# Editing a minibinder against an Hsp90 ATPase activator homologue

The target is an Activator of Hsp90 ATPase homologue 1/2-like C-terminal domain-containing protein, possibly just one domain of it.

Target sequence: MAEAEQIRSELLVERVFDAPRELVWKAWTEPGCVKRWWGPKGFTAPVIEIDLRVGARYLYGMRSPEGRDFWSTGVYREIAPMERIVATDSFADAEGNVVPASDYGMTGDWPLELVATVTLEDGDGGTKLTIREAGIPAGEMRDMAEAGWNESLDKLAELLKELSRG

The binder is an 82-residue minibinder with three helices.

Starting sequence: MTAEERRKKLERILKRRLELLKEHYEEYKKRDLSDPKIREEARKKYEDARSVLNFGQEGYLAGQPDLKEFEEVEKKFEELLQ

Here is the predicted structure of the unmutated complex.
Amino acid sequence: MAEAEQIRSELLVERVFDAPRELVWKAWTEPGCVKRWWGPKGFTAPVIEIDLRVGARYLYGMRSPEGRDFWSTGVYREIAPMERIVATDSFADAEGNVVPASDYGMTGDWPLELVATVTLEDGDGGTKLTIREAGIPAGEMRDMAEAGWNESLDKLAELLKELSRG
Amino acid sequence: MTAEERRKKLERILKRRLELLKEHYEEYKKRDLSDPKIREEARKKYEDARSVLNFGQEGYLAGQPDLKEFEEVEKKFEELLQ
């Protein structure tokens, strides 16, 4: 039911891509690929740093059309190639230090640290990608974040079409 | 959820946040912004109201009159806080 979904304790986004898991994994984990799709429509991703090892960090920077920068960082907890990534996720500054969501104006109960799980599964002639971010309460900001993810994933879908041709 | 259902939800959120932003602007343009406590309070209110745009606006909200108005009020607020 719609209200039950609104009180769930996590952000949940699902997308099926017309591409094999290996290609989706490449596009998700290679900095050069991530720079092309990270961020909602109109955003660019000038900084993508990935050290894809358990215990290592990532740092993603995206830039709005108005020139505002948004940073996030996390630590990889689990990496199962082409199947699953579990990592922490936090808002950050440009140096990769964790900051509270209130530094970006968000005054609600957005937690300092999330645990994000990304899974890839074969299905329906493509790859089902699922993103779960635990600890985000229902509300306007979660709805906007889910929409932002969907816009970013539209860009990923276009990238995957290009990579499949070439 | 369909893309149309998501768009309608985001439009309602944007409208609510636009009204909040406008209320804050009208309040703080009357205040003594040379007082650093008042200026900091205004900055926090402004950033809170606009934070809904942290996750984008060009896809689902493109072309909406409320988004255009939001951007106009945002510009005025930025000028106020200079």

The site on the target includes a helical stretch from E140 to E151, where acidic residues surround the nonpolar M141, M144, A145 and A147. Nearby lie Y104 to T107, the strand residues R68 and F70, and loops carrying K41 and E66.

All structures and binding effects here are computed, and none has been tested experimentally. Each design is compared with the parent sequence, meaning the best one so far. Edits always refer to the binder.

## Design 1: L10M and D48N

Can L10M with D48N be regarded as beneficial for engaging the target? Yes, the pair is predicted to be beneficial.

In helix 1, M10 packs against the target's M144 and A147, as leucine did. In helix 2, D48 touched and hydrogen-bonded to the target's T107, whereas N48 bonds to the backbone of G105. The binder's R6 and Y60 gain contact with the target's N150, while S51 and F55 give up some packing. Flexible methionine may fit the nonpolar patch well, and asparagine can donate a hydrogen bond where aspartate cannot, but neither edit can be credited alone. Both carry forward into the new parent sequence.

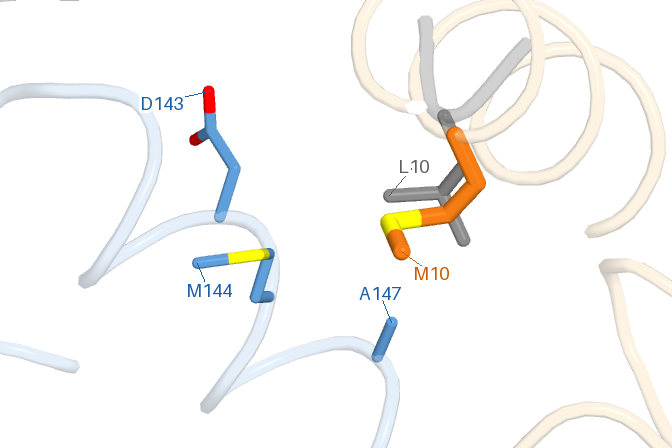
L10M beside the target's D143, M144 and A147, with the old side chain in gray, the new one in orange and target residues in blue. Each close-up shows one of several predicted models, with close polar atoms joined by dashes; the text follows the consensus of the predictions, so the two can differ.

## Design 2: E58K and Y60T

Do E58K and Y60T make a better, worse or equivalent binder? A worse binder, by prediction.

Both sit in the loop after helix 2. E58 lay against the target's K41, G42 and P65; K58 instead forms a salt bridge with E66, and the binder's Q57 loses its hydrogen bond to that residue. T60 keeps the backbone bond to the target's E151 and adds another hydrogen bond, but lacks tyrosine's packing on A147, N150 and E151. The new polar contacts, including backbone bonds from neighboring loop residues, apparently fail to repay the losses. Neither edit is kept.

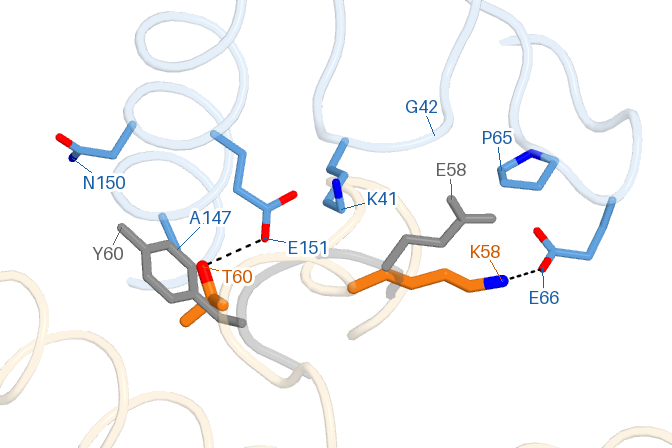
E58K and Y60T with the target's K41, E66, A147, N150 and E151.

## Design 3: M10E

Does M10E disrupt association with the target? Yes, severely, according to the prediction.

M10 rests on the target's M144 and A147, and with glutamate there, no reliable bound arrangement emerges. Leucine and methionine both suit this spot, so the likely problem is burying a charge against a nonpolar patch. M10 stays.

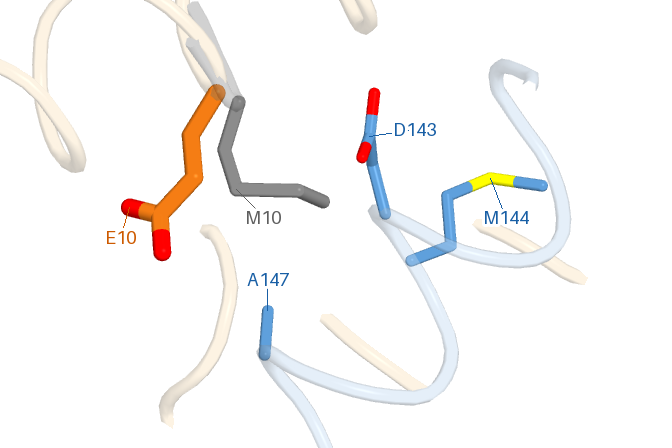
M10E overlaid on the parent complex near the target's D143, M144 and A147.

## Design 4: K9Y

With K9Y, is binding tightened or loosened? Greatly loosened, by the look of the model.

K9, in helix 1, lies against the target's D143 and forms a salt bridge with it. The tyrosine variant cannot be placed on the target with confidence. A bulky, neutral ring is probably a poor substitute for a positive charge on this acidic edge, and the edit is dropped.

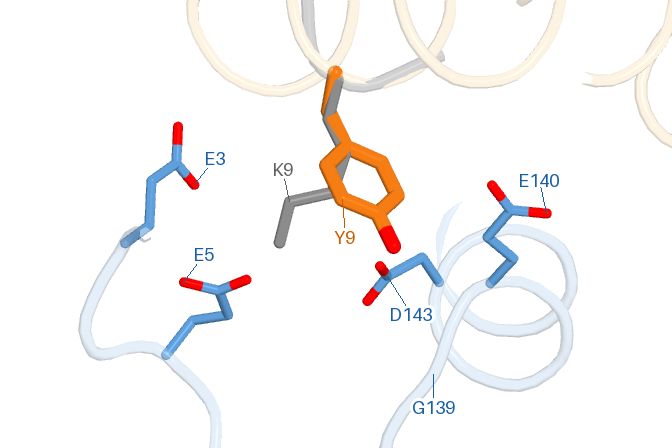
K9Y overlaid on the parent complex near the target's E140 and D143.

## Design 5: I13L

What's the likely effect of I13L? A large predicted loss in binding.

Leucine touches the same target residues as isoleucine, E140 and M144. Elsewhere, the binder's R6, R16 and E58 lose packing on A147, E140 and G42 respectively, while F55 gains contact with G148. Moving the side chain's branch point may shift how helix 1 sits, though the contacts hardly explain so large a drop. I13 stays.

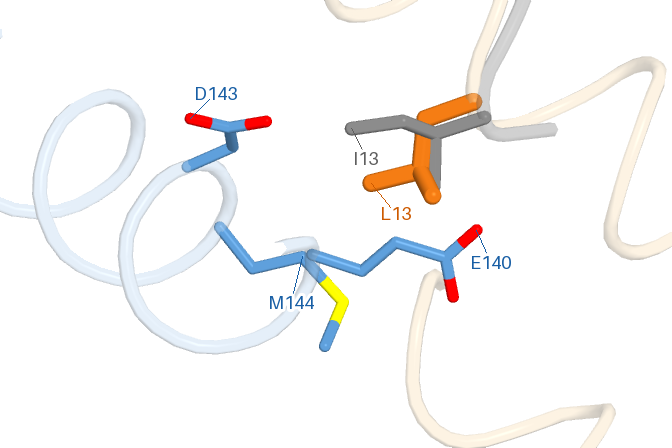
I13L beside the target's E140, D143 and M144.

## Design 6: R50Y and E58K

Does the variant with R50Y and E58K improve binding? No, it is predicted to be a major regression.

R50, in helix 2, lies against the target's R68 despite their like charges, and E58 contacts K41, G42 and P65. With both replaced, the model finds no convincing complex. Removing an apparent repulsion does not rescue this pair, and the design cannot show which edit costs more. Both are discarded.

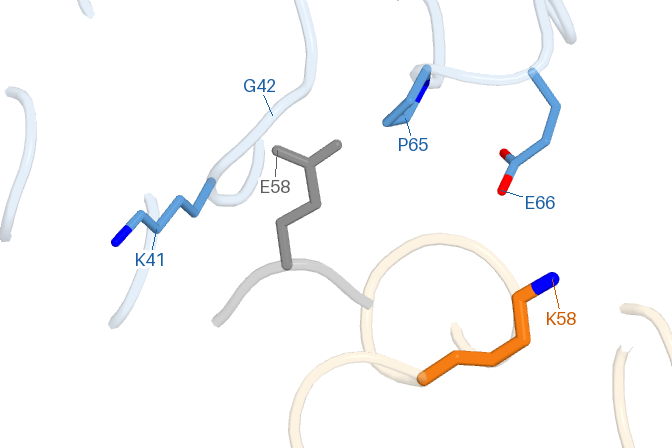
E58K overlaid on the parent complex near the target's K41, G42, P65 and E66.

## Design 7: R17I and G59E

Are R17I and G59E beneficial for engaging the target? No, together they are computed to be highly detrimental.

R17, in helix 1, forms a salt bridge with the target's E140, while G59 in the loop only grazes K41 and E151. The variant has no dependable binding position. Isoleucine removes a charge pair, and glutamate could strain the loop or repel E151, so either might be responsible. The parent sequence stands.

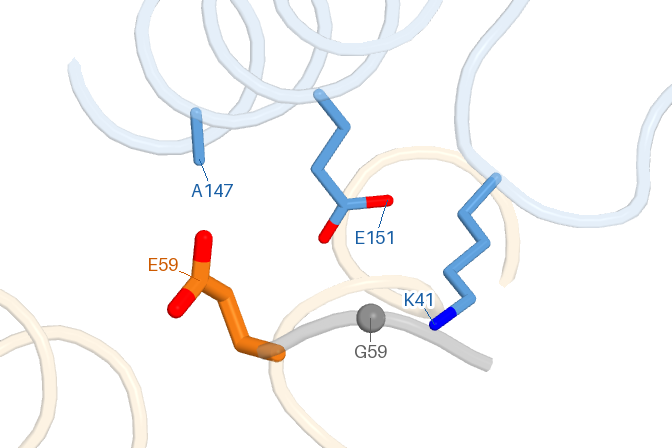
G59E overlaid on the parent complex near the target's K41, A147 and E151.

## Design 8: E78R

Is the E78R variant a better, worse or equivalent binder? A better binder, the prediction says.

E78, in helix 3, formed a salt bridge with the target's R68, whereas R78 makes no consistent contact with the target. The contacts do not explain the gain. That bridge is evidently dispensable in the model, and arginine might help indirectly, through the binder's overall charge or its own fold. E78R joins the parent sequence.

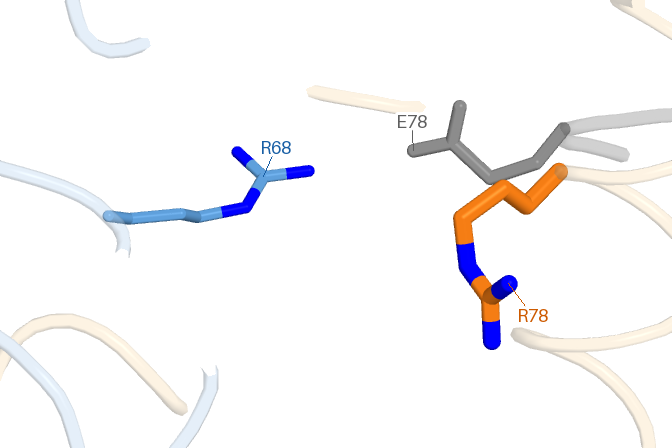
E78R with the target's R68.

## Design 9: E58K and Y60R

Do E58K and Y60R disrupt association? Yes, the modeled association is badly disrupted.

In the parent sequence, E58 contacts the target's K41 and G42, and Y60 covers A147, N150 and E151. The variant yields no trustworthy complex. Arginine might seem a natural partner for E151, but it may replace the ring's packing poorly, and K58 brings a positive charge near K41. Their effects cannot be separated, and neither is kept.

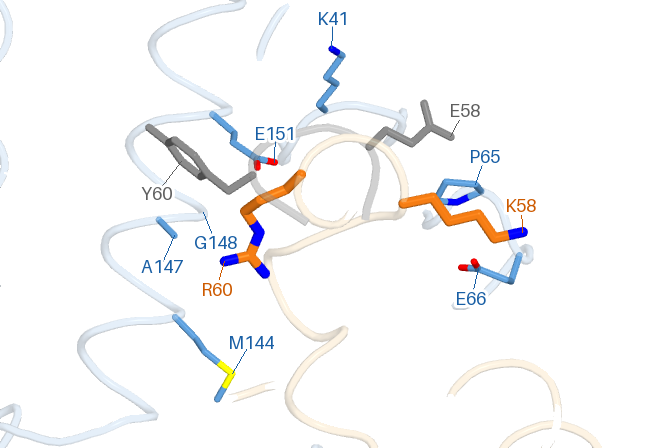
E58K and Y60R with the target's K41, E66, A147 and E151.

## Design 10: S51Y and F55Q

With S51Y and F55Q, is binding tightened or loosened? Sharply loosened, going by the prediction.

Both lie in helix 2. S51 sits lightly against the target's Y104 to M106 and M144, while F55 nestles among M106, M141, M144 and A145. No credible docking survives the pair. Glutamine probably suits that methionine-rich pocket poorly, and tyrosine may be too large for serine's space. Both edits are dropped.

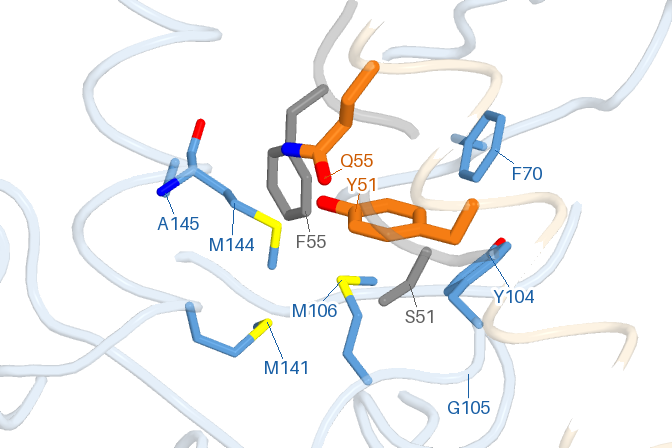
S51Y and F55Q overlaid on the parent complex near the target's Y104, M106, M141, M144 and A145.

## Design 11: I13A

What's the likely effect of I13A? Likely a loss in binding, as modeled.

Alanine still touches the target's E140 and M144, but the binder's R6 loses its packing on A147 and comes near the like-charged R15 of the target. Since both alanine and leucine fall short, leucine by more, isoleucine's particular shape seems to matter more than bulk alone. I13 is retained.

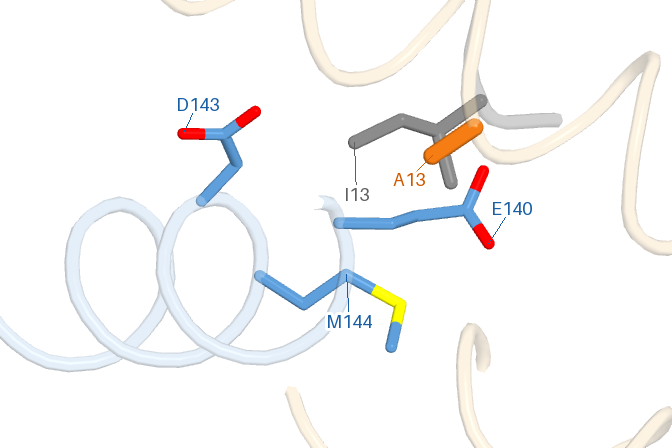
I13A beside the target's E140, D143 and M144.

## Design 12: Y60G

Does the Y60G variant represent an improvement? No, a steep regression in predicted binding.

Y60 packs on the target's A147, N150 and E151, and its backbone hydrogen-bonds to E151. With glycine, the binder's placement becomes uncertain. Glycine could still make the backbone bond, so the likely costs are the missing ring and a floppier loop. Y60 stays.

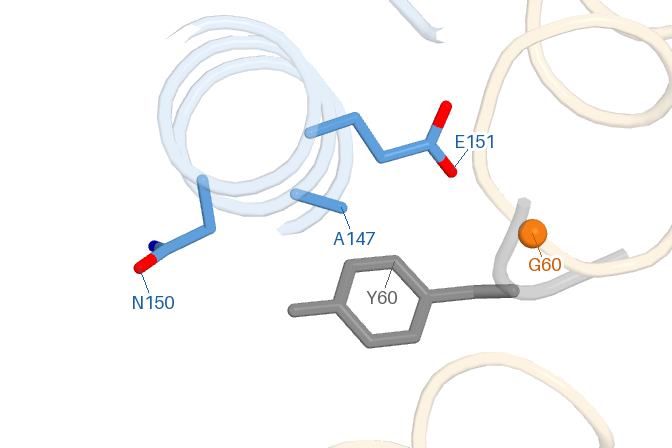
Y60G overlaid on the parent complex near the target's A147, N150 and E151.

## Design 13: G56Y

Can G56Y be regarded as beneficial? No, it is predicted to be very detrimental.

G56, just past helix 2, only brushes the target's P40, F43 and E151. Tyrosine there leaves no well-defined complex. Sparse contact need not mean spare room: the ring may collide with the target, or the turn may need glycine's backbone freedom. The edit is discarded.

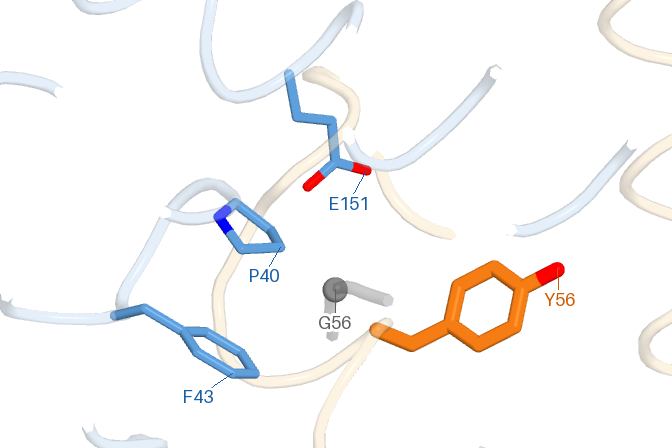
G56Y overlaid on the parent complex near the target's P40, F43 and E151.

## Design 14: R50Y

Does R50Y alone give a better, worse or equivalent binder? A far worse one, as computed.

In the current parent sequence, R50 lies along the target's R68 and also forms a salt bridge with E66. Tyrosine produces no reliable complex, so this edit may have been enough to account for design 6. Arginine's reach and pairing with E66 plausibly outweigh any repulsion from R68. R50 stays.

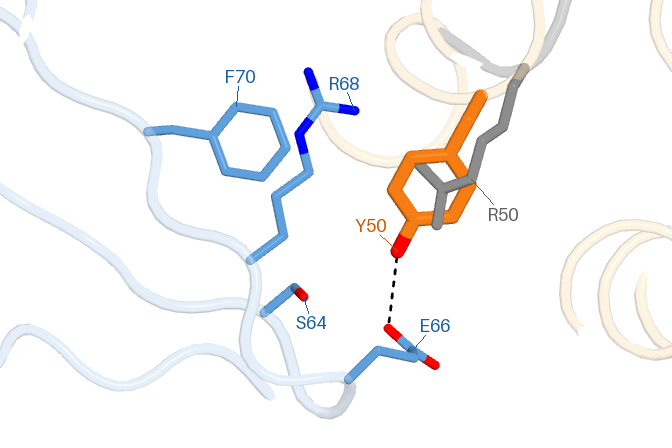
R50Y with the target's S64, E66, R68 and F70.

## Design 15: N48E and Y60G

Do N48E and Y60G disrupt association? Yes, the prediction is for severe disruption.

N48 hydrogen-bonds to the backbone of the target's G105, and Y60 lies across A147, N150 and E151. Again the model cannot settle on a complex. Glutamate cannot donate a hydrogen bond as asparagine does, but Y60G is damaging enough alone that little can be learned about N48E. Neither is kept.

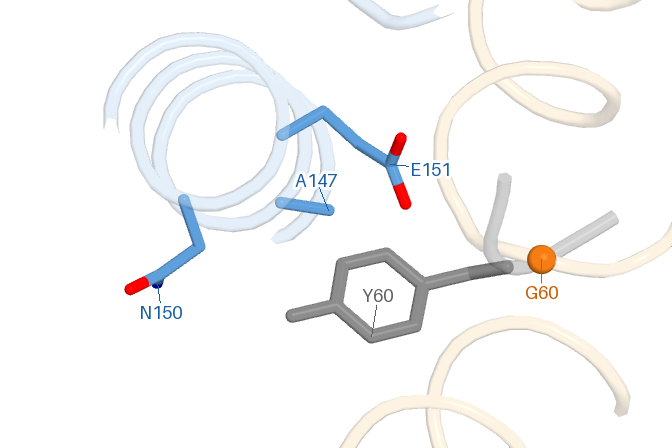
Y60G beside the target's A147, N150 and E151.

## What this target wants from a binder

The best overall is design 8, which carries L10M, D48N and E78R. It is predicted to bind better than the starting sequence, with a confidently modeled interface.

Final sequence: MTAEERRKKMERILKRRLELLKEHYEEYKKRDLSDPKIREEARKKYENARSVLNFGQEGYLAGQPDLKEFEEVEKKFRELLQ

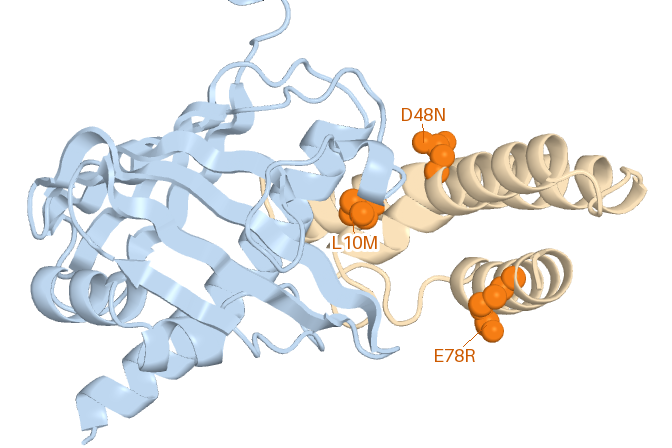
The final complex, with the target in pale blue, the binder in pale orange and side chains that differ from the start as orange spheres.

The predictions favor a nonpolar center around the target's M144, made by the binder's M10, I13, V52 and F55, with isoleucine preferred at 13. Beside it, they favor the Y60 ring over A147, N150 and E151.

Around that center, the favored design sets positive side chains against the target's acids: K9 with D143, R16 and R17 with E140, and R50 with E66. Single edits support K9 and R50 most directly. N48 and N54 supply hydrogen bonds to the target's backbone, and arginine is preferred to glutamate at 78 despite making no lasting contact.

The models argue against a negative charge at 10, tyrosine at 9, 50 or 56, and removal of the ring at 60. Keeping S51, F55, E58 and G59 also looks prudent, although these were changed only alongside other residues.